Researcher: The target is an Hpt domain-containing protein from a Bacteroidales bacterium: MNRKFKYVKLSYLKELSEESNDFIAEMINIFIRQVPVYITNMNKYLKDRNYEALNREAHTAKSSAMVFNMEETAEILKEIELTANDNNRNSISALISKAGNELNLACRELTDYLSEITNS

The starting binder is a nanobody: QVQLQESGGGLVQAGGSLRLSCAASGSKYGFLIMGWYRQAPGKQREFVAISFGSAAKYAGSVKGRFTISRDNAKNTVYLQMNSLEPEDTAVYYCNVFDDGTRYWGQGTQVTVSA

Co-folded model of the target and the binder:
């Protein structure tokens, strides 16, 4: 277990990349760029009552989180994807906030990791 | 159930082109990560190309010759292979990653003759 990571596990990413540091860095950079977009879009679609778009965005965010083995975060995103409607908007807003915070913390962990592999 | 169906393989002369297709099913909203790997006789499977959202990444040996693309409406990923060489001869496998699991197609044979 890598003590630098609380939210992230790199085993699947390393398998996908066949241990290429350049490829690992590219995939991490894509994730870091996309997390703010996921959070912004989920909040926008909830505000607009656009549940089809919200469900699609939550699904994409979940798939991205699973590349980094963020299983608890992925369960939050799955609940958003499967349950959001007009009757639970406050609960869904809280779930978006919780998942967003975890995704942001994962981004910080991954940024630190990138600094280590790009400076060596 | 995720299911993958590859097509487009065949025999081609060196310098020629082929376009591989992989139709994926089993996800309501599609797949974030779709890709191509290949395995030549007697060798380990190797990475060829991956589509990750709107971005693409290539193995160095195919960069500039191969292009990955996707049609999200058809949930299909493509590999356009140009300037083929005999060293590209392999079984090409489609791959998707969904919720922590990698899924593989059955493979399609590409044979490049001198």
């Amino acid at each position: 277990m890598n003590r630098k990571f609380k939210y992230v596990k790199l085993s699947y990413l390393k398998e996908l990349s066949e241990e290429s540091n350049d490829f690992i860095a590219e995939m991490i950079n894509i994730f870091i760029r996309q997390v703010p977009v996921y959070i912004t879009n989920m909040n926008k679609y909830l505000k607009d009552r656009n549940y089809e778009a919200l469900n699609r965005e939550a699904h994409t965010a979940k798939s991205s989180a699973m590349v980094f083995n963020m299983e608890e975060t992925a369960e939050i995103l799955k609940e958003i994807e499967l349950t959001a409607n007009d009757n639970n908007r406050n609960s869904i807003s809280a779930l978006i906030s919780k998942a967003g915070n975890e995704l942001n913390l994962a981004c910080r962990e991954l940024t630190d990791y990138l600094s280590e592999i790009t400076n060596s | 159930q995720v299911q993958l169906q590859e097509s487009g393989g065949g025999l081609v002369q060196a310098g020629g082109s082929l376009r591989l297709s992989c139709a994926a099913s089993g996800s309501k909203y599609g797949f974030l990560i779709m890709g191509w790997y290949r395995q030549a006789p007697g060798k380990q499977r190797e990475f060829v190309a991956i589509s990750f959202g709107s971005a693409a990444k290539y193995a160095g040996s195919v960069k500039g010759r191969f292009t990955i693309s996707r049609d999200n409406a058809k949930n299909t990923v493509y590999l356009q292979m140009n300037s083929l060489e005999p060293e590209d001869t392999a079984v090409y496998y489609c791959n998707v990653f969904d919720d922590g699991t990698r899924y593989w197609g059955q493979g399609t044979q590409v044979t490049v003759s001198a």

Where do they meet?

Modeller: On a largely helical surface. Target Phe23, Met27, Ile30 and Val67 offer nonpolar packing, with polar residues such as His59, Lys62 and Glu81 alongside. Numbering is sequential along each chain, not an antibody scheme. Edited residues are always the binder's, and their contact partners the target's. Every structure, and every gain, loss or tie, is computed rather than measured.

Researcher: The first step is Tyr29Thr in CDR1, where tyrosine rests against target Asn55, Arg56, His59 and Glu81. What does that do to engagement?

Modeller: It is predicted to weaken. Threonine keeps only His59, adding a backbone hydrogen bond there. It is probably too short to cover the patch the ring spans.

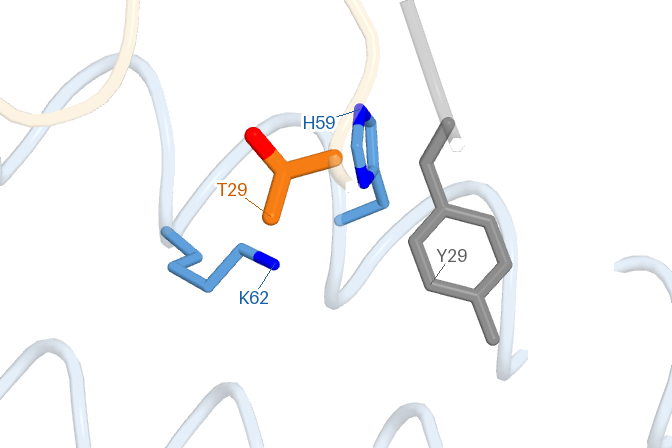
Tyr29Thr near target His59 and Lys62, with the old binder laid onto the new pose: old side chain gray, new one orange, target residues blue. The close-ups each come from a single predicted structure, whose polar contacts are dashed; the description keeps to bonds found in a majority of the models.

Researcher: In CDR3, Asp99 forms a salt bridge with target Lys62. Which way does binding move with Asp99Gln?

Modeller: Neither way, in the prediction. Glutamine lies against Lys62 without the charge pairing, suggesting the bridge contributes little. The baseline stays.

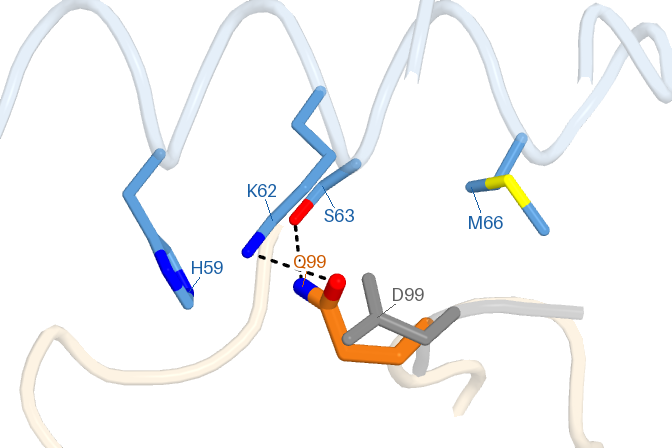
Asp99Gln with target His59, Lys62, Ser63 and Met66.

Researcher: Ala55 in CDR2 touches target Ile30. Does Ala55Val strengthen, weaken or preserve binding?

Modeller: Preserves it, by this estimate. Valine also reaches Glu26, but binder Tyr37 and Arg102 lose contacts with target Leu16. Extra nonpolar bulk seems to bring no net benefit, so alanine stays.

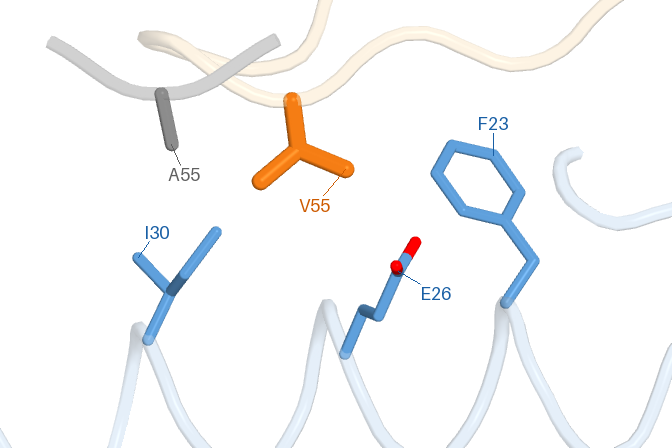
Ala55Val with target Phe23, Glu26 and Ile30.

Researcher: Phe52 in CDR2 covers target Met27 and Ile30, and Phe97 in CDR3 meets Tyr12, Met66 and Val67. Is Phe52Ser + Phe97Val worth pursuing?

Modeller: No, it is predicted to bind worse. Serine retains only Met27, and valine trades all three partners for Leu16. Lost hydrophobic packing is the likely cost, though I can't divide it between the edits.

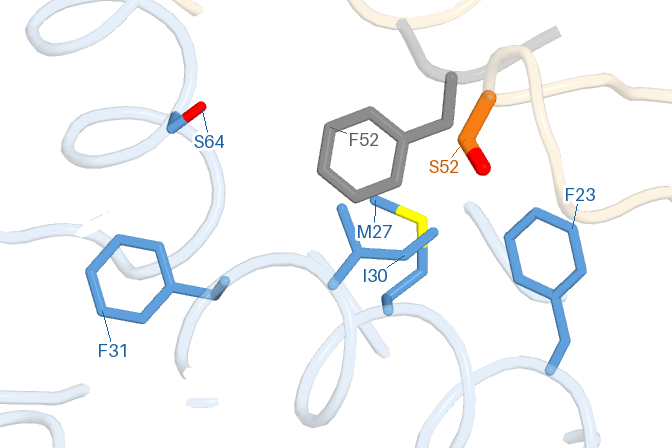
Phe52Ser with target Phe23, Met27, Ile30, Phe31 and Ser64.

Researcher: Lys57 in CDR2 lies against target Phe23. What do you predict for Lys57Tyr?

Modeller: Probably stronger engagement. Tyrosine contacts Phe23 and Glu26 and hydrogen-bonds to the Phe23 backbone. An uncharged packing surface plausibly suits this spot better than lysine does. This becomes the baseline.

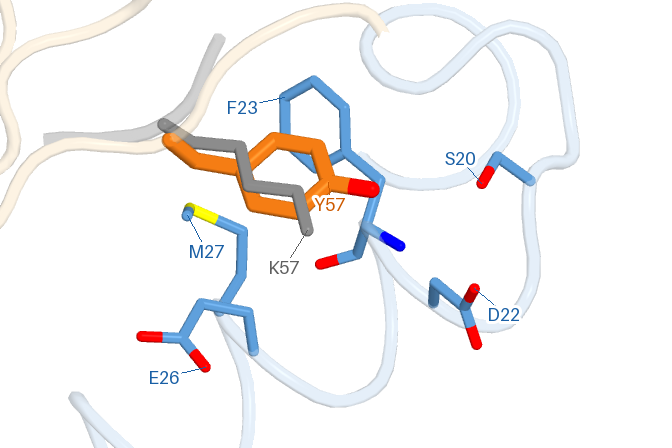
Lys57Tyr with target Ser20, Asp22, Phe23, Glu26 and Met27.

Researcher: Asp99 now only grazes target Lys62. In which direction does Asp99Arg take binding?

Modeller: Downward, in the model. Arginine merely brushes Met66. Since neutral glutamine is tolerated, the trouble may be a positive charge near Lys62.

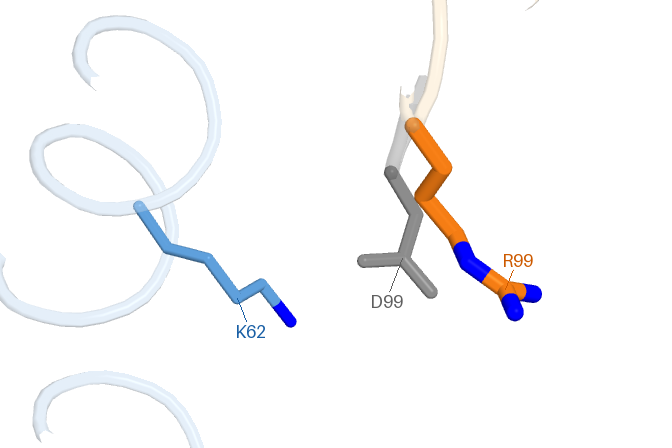
Asp99Arg with target Lys62.

Researcher: Leu32 in CDR1 sits against target Ser63 and Ser64. What is your best estimate for Leu32Tyr?

Modeller: Predicted binding is about the same. Tyrosine keeps both serines and adds Thr60, apparently for no net gain. Leucine stays.

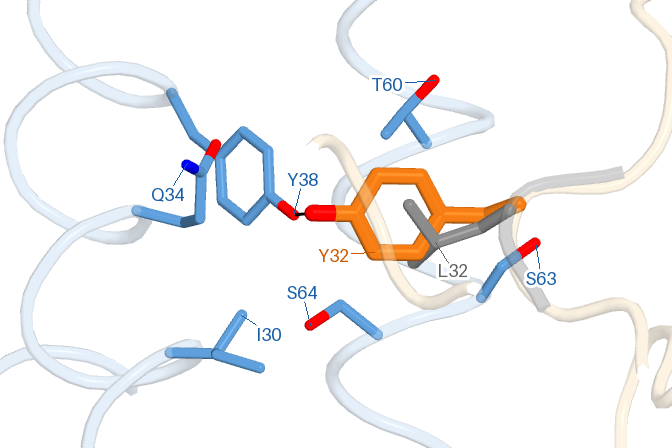
Leu32Tyr with target Ile30, Gln34, Tyr38, Thr60, Ser63 and Ser64.

Researcher: Tyr57 has its contacts with target Phe23 and Glu26, while Asp98 in CDR3 has no steady partner. Is Tyr57Phe + Asp98Glu worth taking forward?

Modeller: Not for binding, which is predicted to be unchanged. Phenylalanine keeps the packing without the hydrogen bond, and glutamate just skims His59 and Ser63. The hydroxyl looks dispensable, unless the edits offset each other.

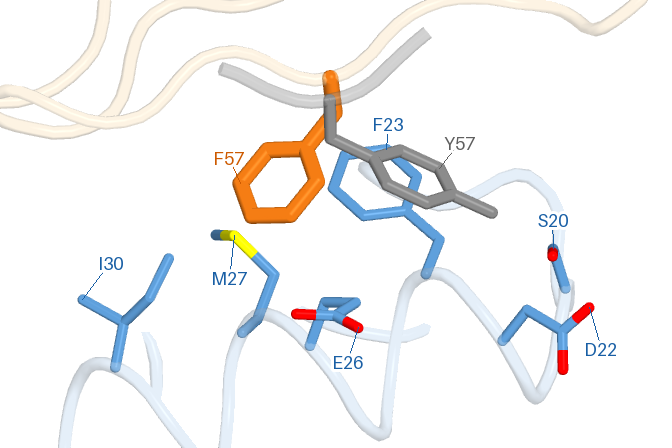
Tyr57Phe with target Ser20, Asp22, Phe23, Glu26, Met27 and Ile30.

Researcher: Gly30 in CDR1 lightly touches target His59, and Phe52 covers Met27 and Ile30. How does Gly30Ser + Phe52Thr affect engagement?

Modeller: It is expected to be far weaker. Threonine keeps both partners, but serine has no steady contact. Binder Tyr29, Leu32 and Ala55 each lose one, although Asp98 gains a hydrogen bond to His59. The loop may need glycine's flexibility, or threonine may pack poorly; this pair can't tell us which.

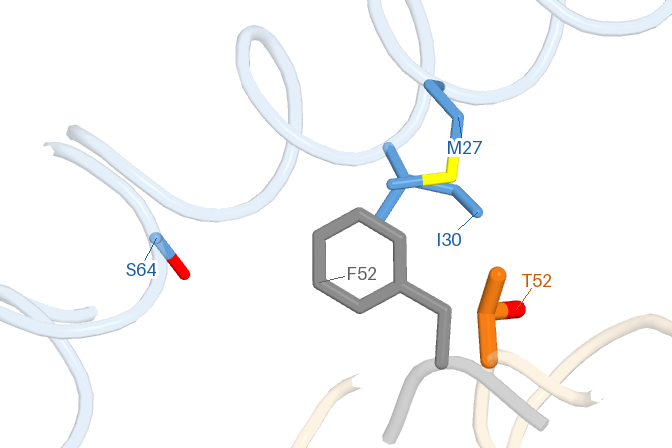
Phe52Thr with target Met27, Ile30 and Ser64.

Researcher: Back to Leu32, against target Ser63 and Ser64. Does Leu32Phe move binding up or down?

Modeller: Down, as modelled. The ring adds Thr60 and Val67, while binder Phe97 loses Met66 and Val67. It may crowd its neighbour, though that leaves tyrosine's tolerance here unexplained.

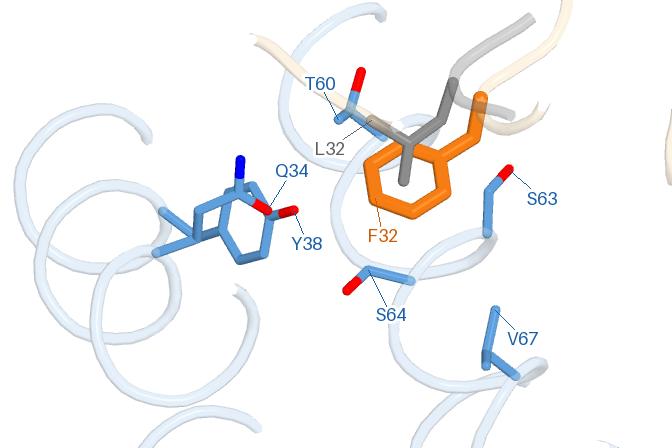
Leu32Phe with target Gln34, Tyr38, Thr60, Ser63, Ser64 and Val67.

Researcher: Ala55 still touches target Ile30. Would Ala55Asp strengthen, weaken or preserve binding?

Modeller: Strengthen it, by this estimate. Aspartate keeps Ile30 and forms a salt bridge with target Arg33. That pairing, which valine cannot offer, likely explains the gain. Asp55 joins the baseline.

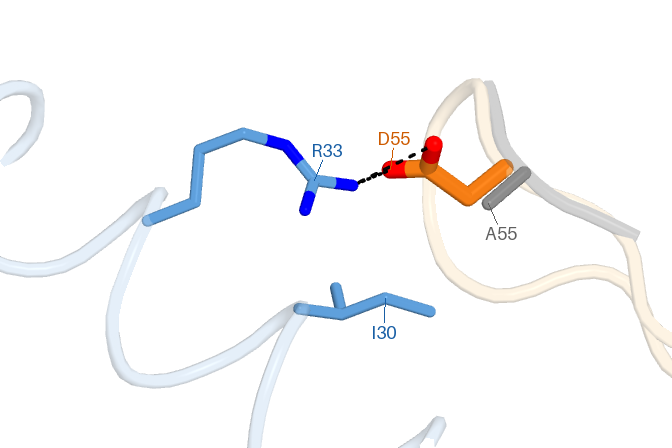
Ala55Asp with target Ile30 and Arg33.

Researcher: Tyr29 spans target Asn55, Arg56, His59 and Glu81. Is Tyr29Arg worth pursuing?

Modeller: No, predicted binding is worse. Arginine keeps His59 and makes a salt bridge with Glu81, but gives up Asn55 and Arg56. The charge pair apparently can't replace a ring's broad contact.

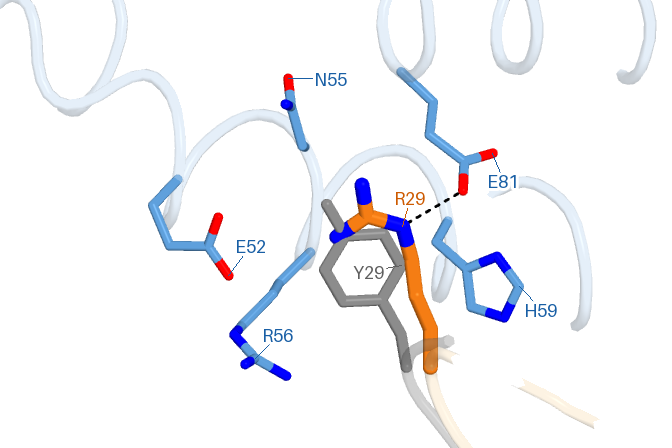
Tyr29Arg with target Glu52, Asn55, Arg56, His59 and Glu81.

Researcher: Tyr57 now meets target Phe23, Glu26 and Met27. Arg102 in CDR3 touches Tyr12 and Leu16 and forms a salt bridge with Glu15. What follows from Tyr57Ile + Arg102Thr?

Modeller: Probably stronger engagement. Isoleucine leaves Phe23 and nestles against Glu26, Met27 and Ile30. Threonine gives up Glu15 and Leu16 but hydrogen-bonds to Tyr12, and binder Tyr37 gains packing against Leu16. The smaller side chains may fit more snugly, but neither can be credited alone. Both enter the baseline.

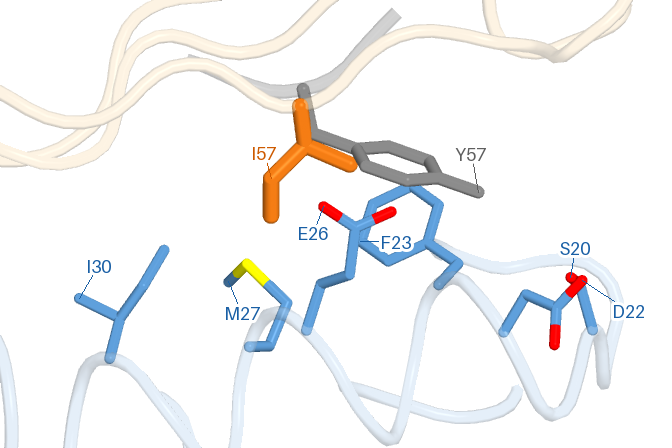
Tyr57Ile with target Ser20, Asp22, Phe23, Glu26, Met27 and Ile30.

Researcher: On this baseline, Leu32 touches target Thr60 as well as Ser63 and Ser64. Which direction does Leu32Phe give here?

Modeller: Downward again, in the prediction. Phenylalanine has the same partners as leucine, so the contacts don't explain the loss.

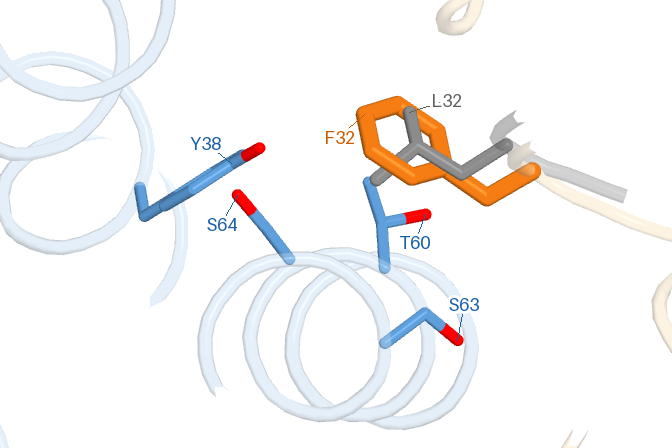
Leu32Phe with target Tyr38, Thr60, Ser63 and Ser64.

Researcher: Tyr29 holds its usual patch, and Asp55 meets target Ile30 and Arg33. What is your estimate for Tyr29Trp + Asp55Ile?

Modeller: The pair is predicted to weaken binding. Tryptophan touches target Glu52, Asn55, Arg56 and His59 and hydrogen-bonds to Glu81. Isoleucine keeps Ile30 but loses the Arg33 bridge. Given the earlier gain from aspartate, I suspect that loss, though tryptophan may contribute.

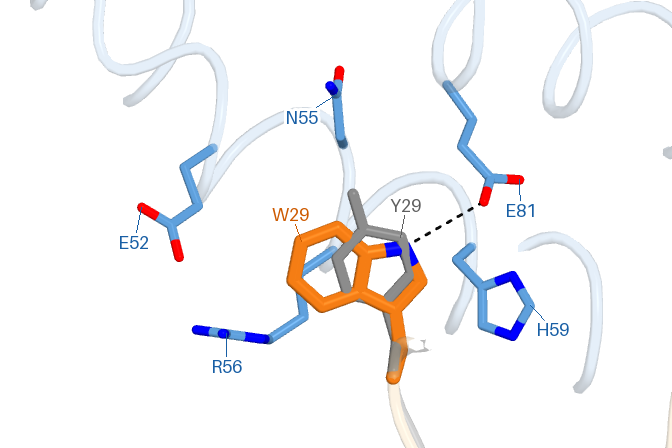
Tyr29Trp with target Glu52, Asn55, Arg56, His59 and Glu81.

Researcher: Ile57 rests on target Glu26, Met27 and Ile30. Is Ile57Trp worth pursuing?

Modeller: No, it is expected to bind far worse. Tryptophan lies against Asp22, Phe23 and Glu26, abandoning Met27 and Ile30. Its double ring is probably too large for that nonpolar spot.

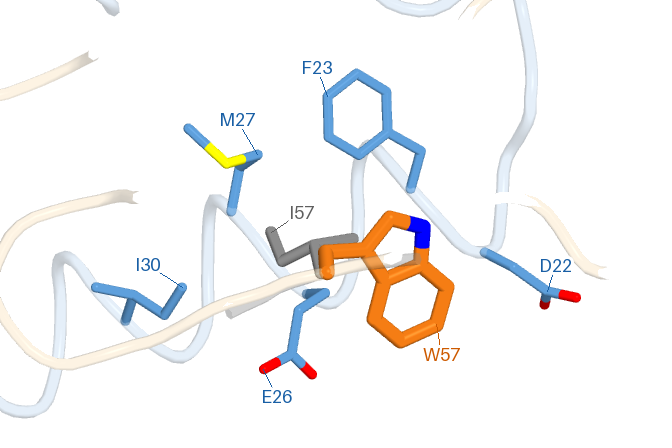
Ile57Trp with target Asp22, Phe23, Glu26, Met27 and Ile30.

Researcher: Tyr29 contacts target Asn55, Arg56, His59 and Glu81, and Phe52 contacts Met27 and Ile30. What is the consequence of Tyr29His + Phe52Val?

Modeller: Probably no change in engagement. Histidine keeps everything except Glu81, and valine keeps both partners. A smaller ring and a smaller hydrophobic residue seem adequate together, but the baseline stays.

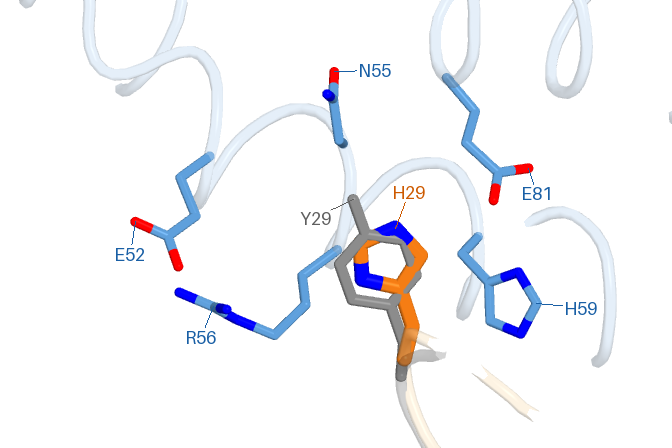
Tyr29His with target Glu52, Asn55, Arg56, His59 and Glu81.

Researcher: Which design is best overall?

Modeller: The one carrying Ala55Asp + Lys57Ile + Arg102Thr. It is predicted to bind far better than the start, with a confidently modelled interface.

Its sequence is: QVQLQESGGGLVQAGGSLRLSCAASGSKYGFLIMGWYRQAPGKQREFVAISFGSDAIYAGSVKGRFTISRDNAKNTVYLQMNSLEPEDTAVYYCNVFDDGTTYWGQGTQVTVSA

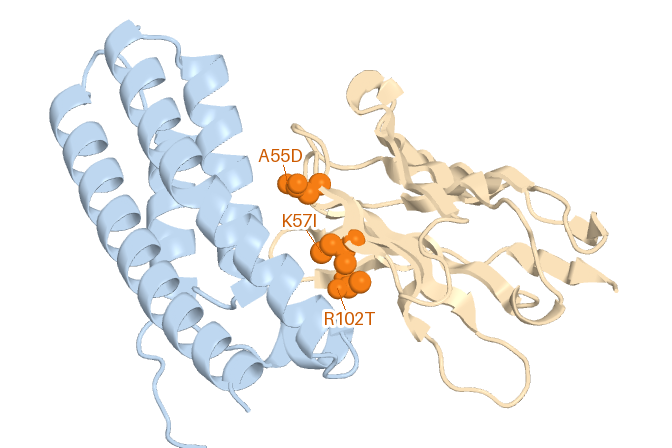
The final complex, target pale blue and binder pale orange, with side chains that differ from the start as orange spheres.

Researcher: So what does this target want from a binder?

Modeller: The predictions favor nonpolar cover for target Met27 and Ile30, supplied by binder Phe52 and Ile57, with an aspartate at binder position 55 to pair with target Arg33. They favor a ring at position 29 across target Asn55, Arg56 and His59, and leucine at 32, where tyrosine is tolerated. Binder Phe97 covers target Tyr12, Met66 and Val67, and Thr102 hydrogen-bonds to Tyr12, though neither is tested alone. Binder Ile33, Tyr37, Phe47 and Ile50, never edited, complete the packing around target Val67, Leu16 and Phe23.

On the binder, the predictions argue against threonine or arginine at 29, phenylalanine at 32, tryptophan at 57 and arginine at 99. They also disfavor shrinking both phenylalanines at 52 and 97, or combining Gly30Ser + Phe52Thr. Throughout, a suitable shape and a well-placed charge appear to matter more than added bulk.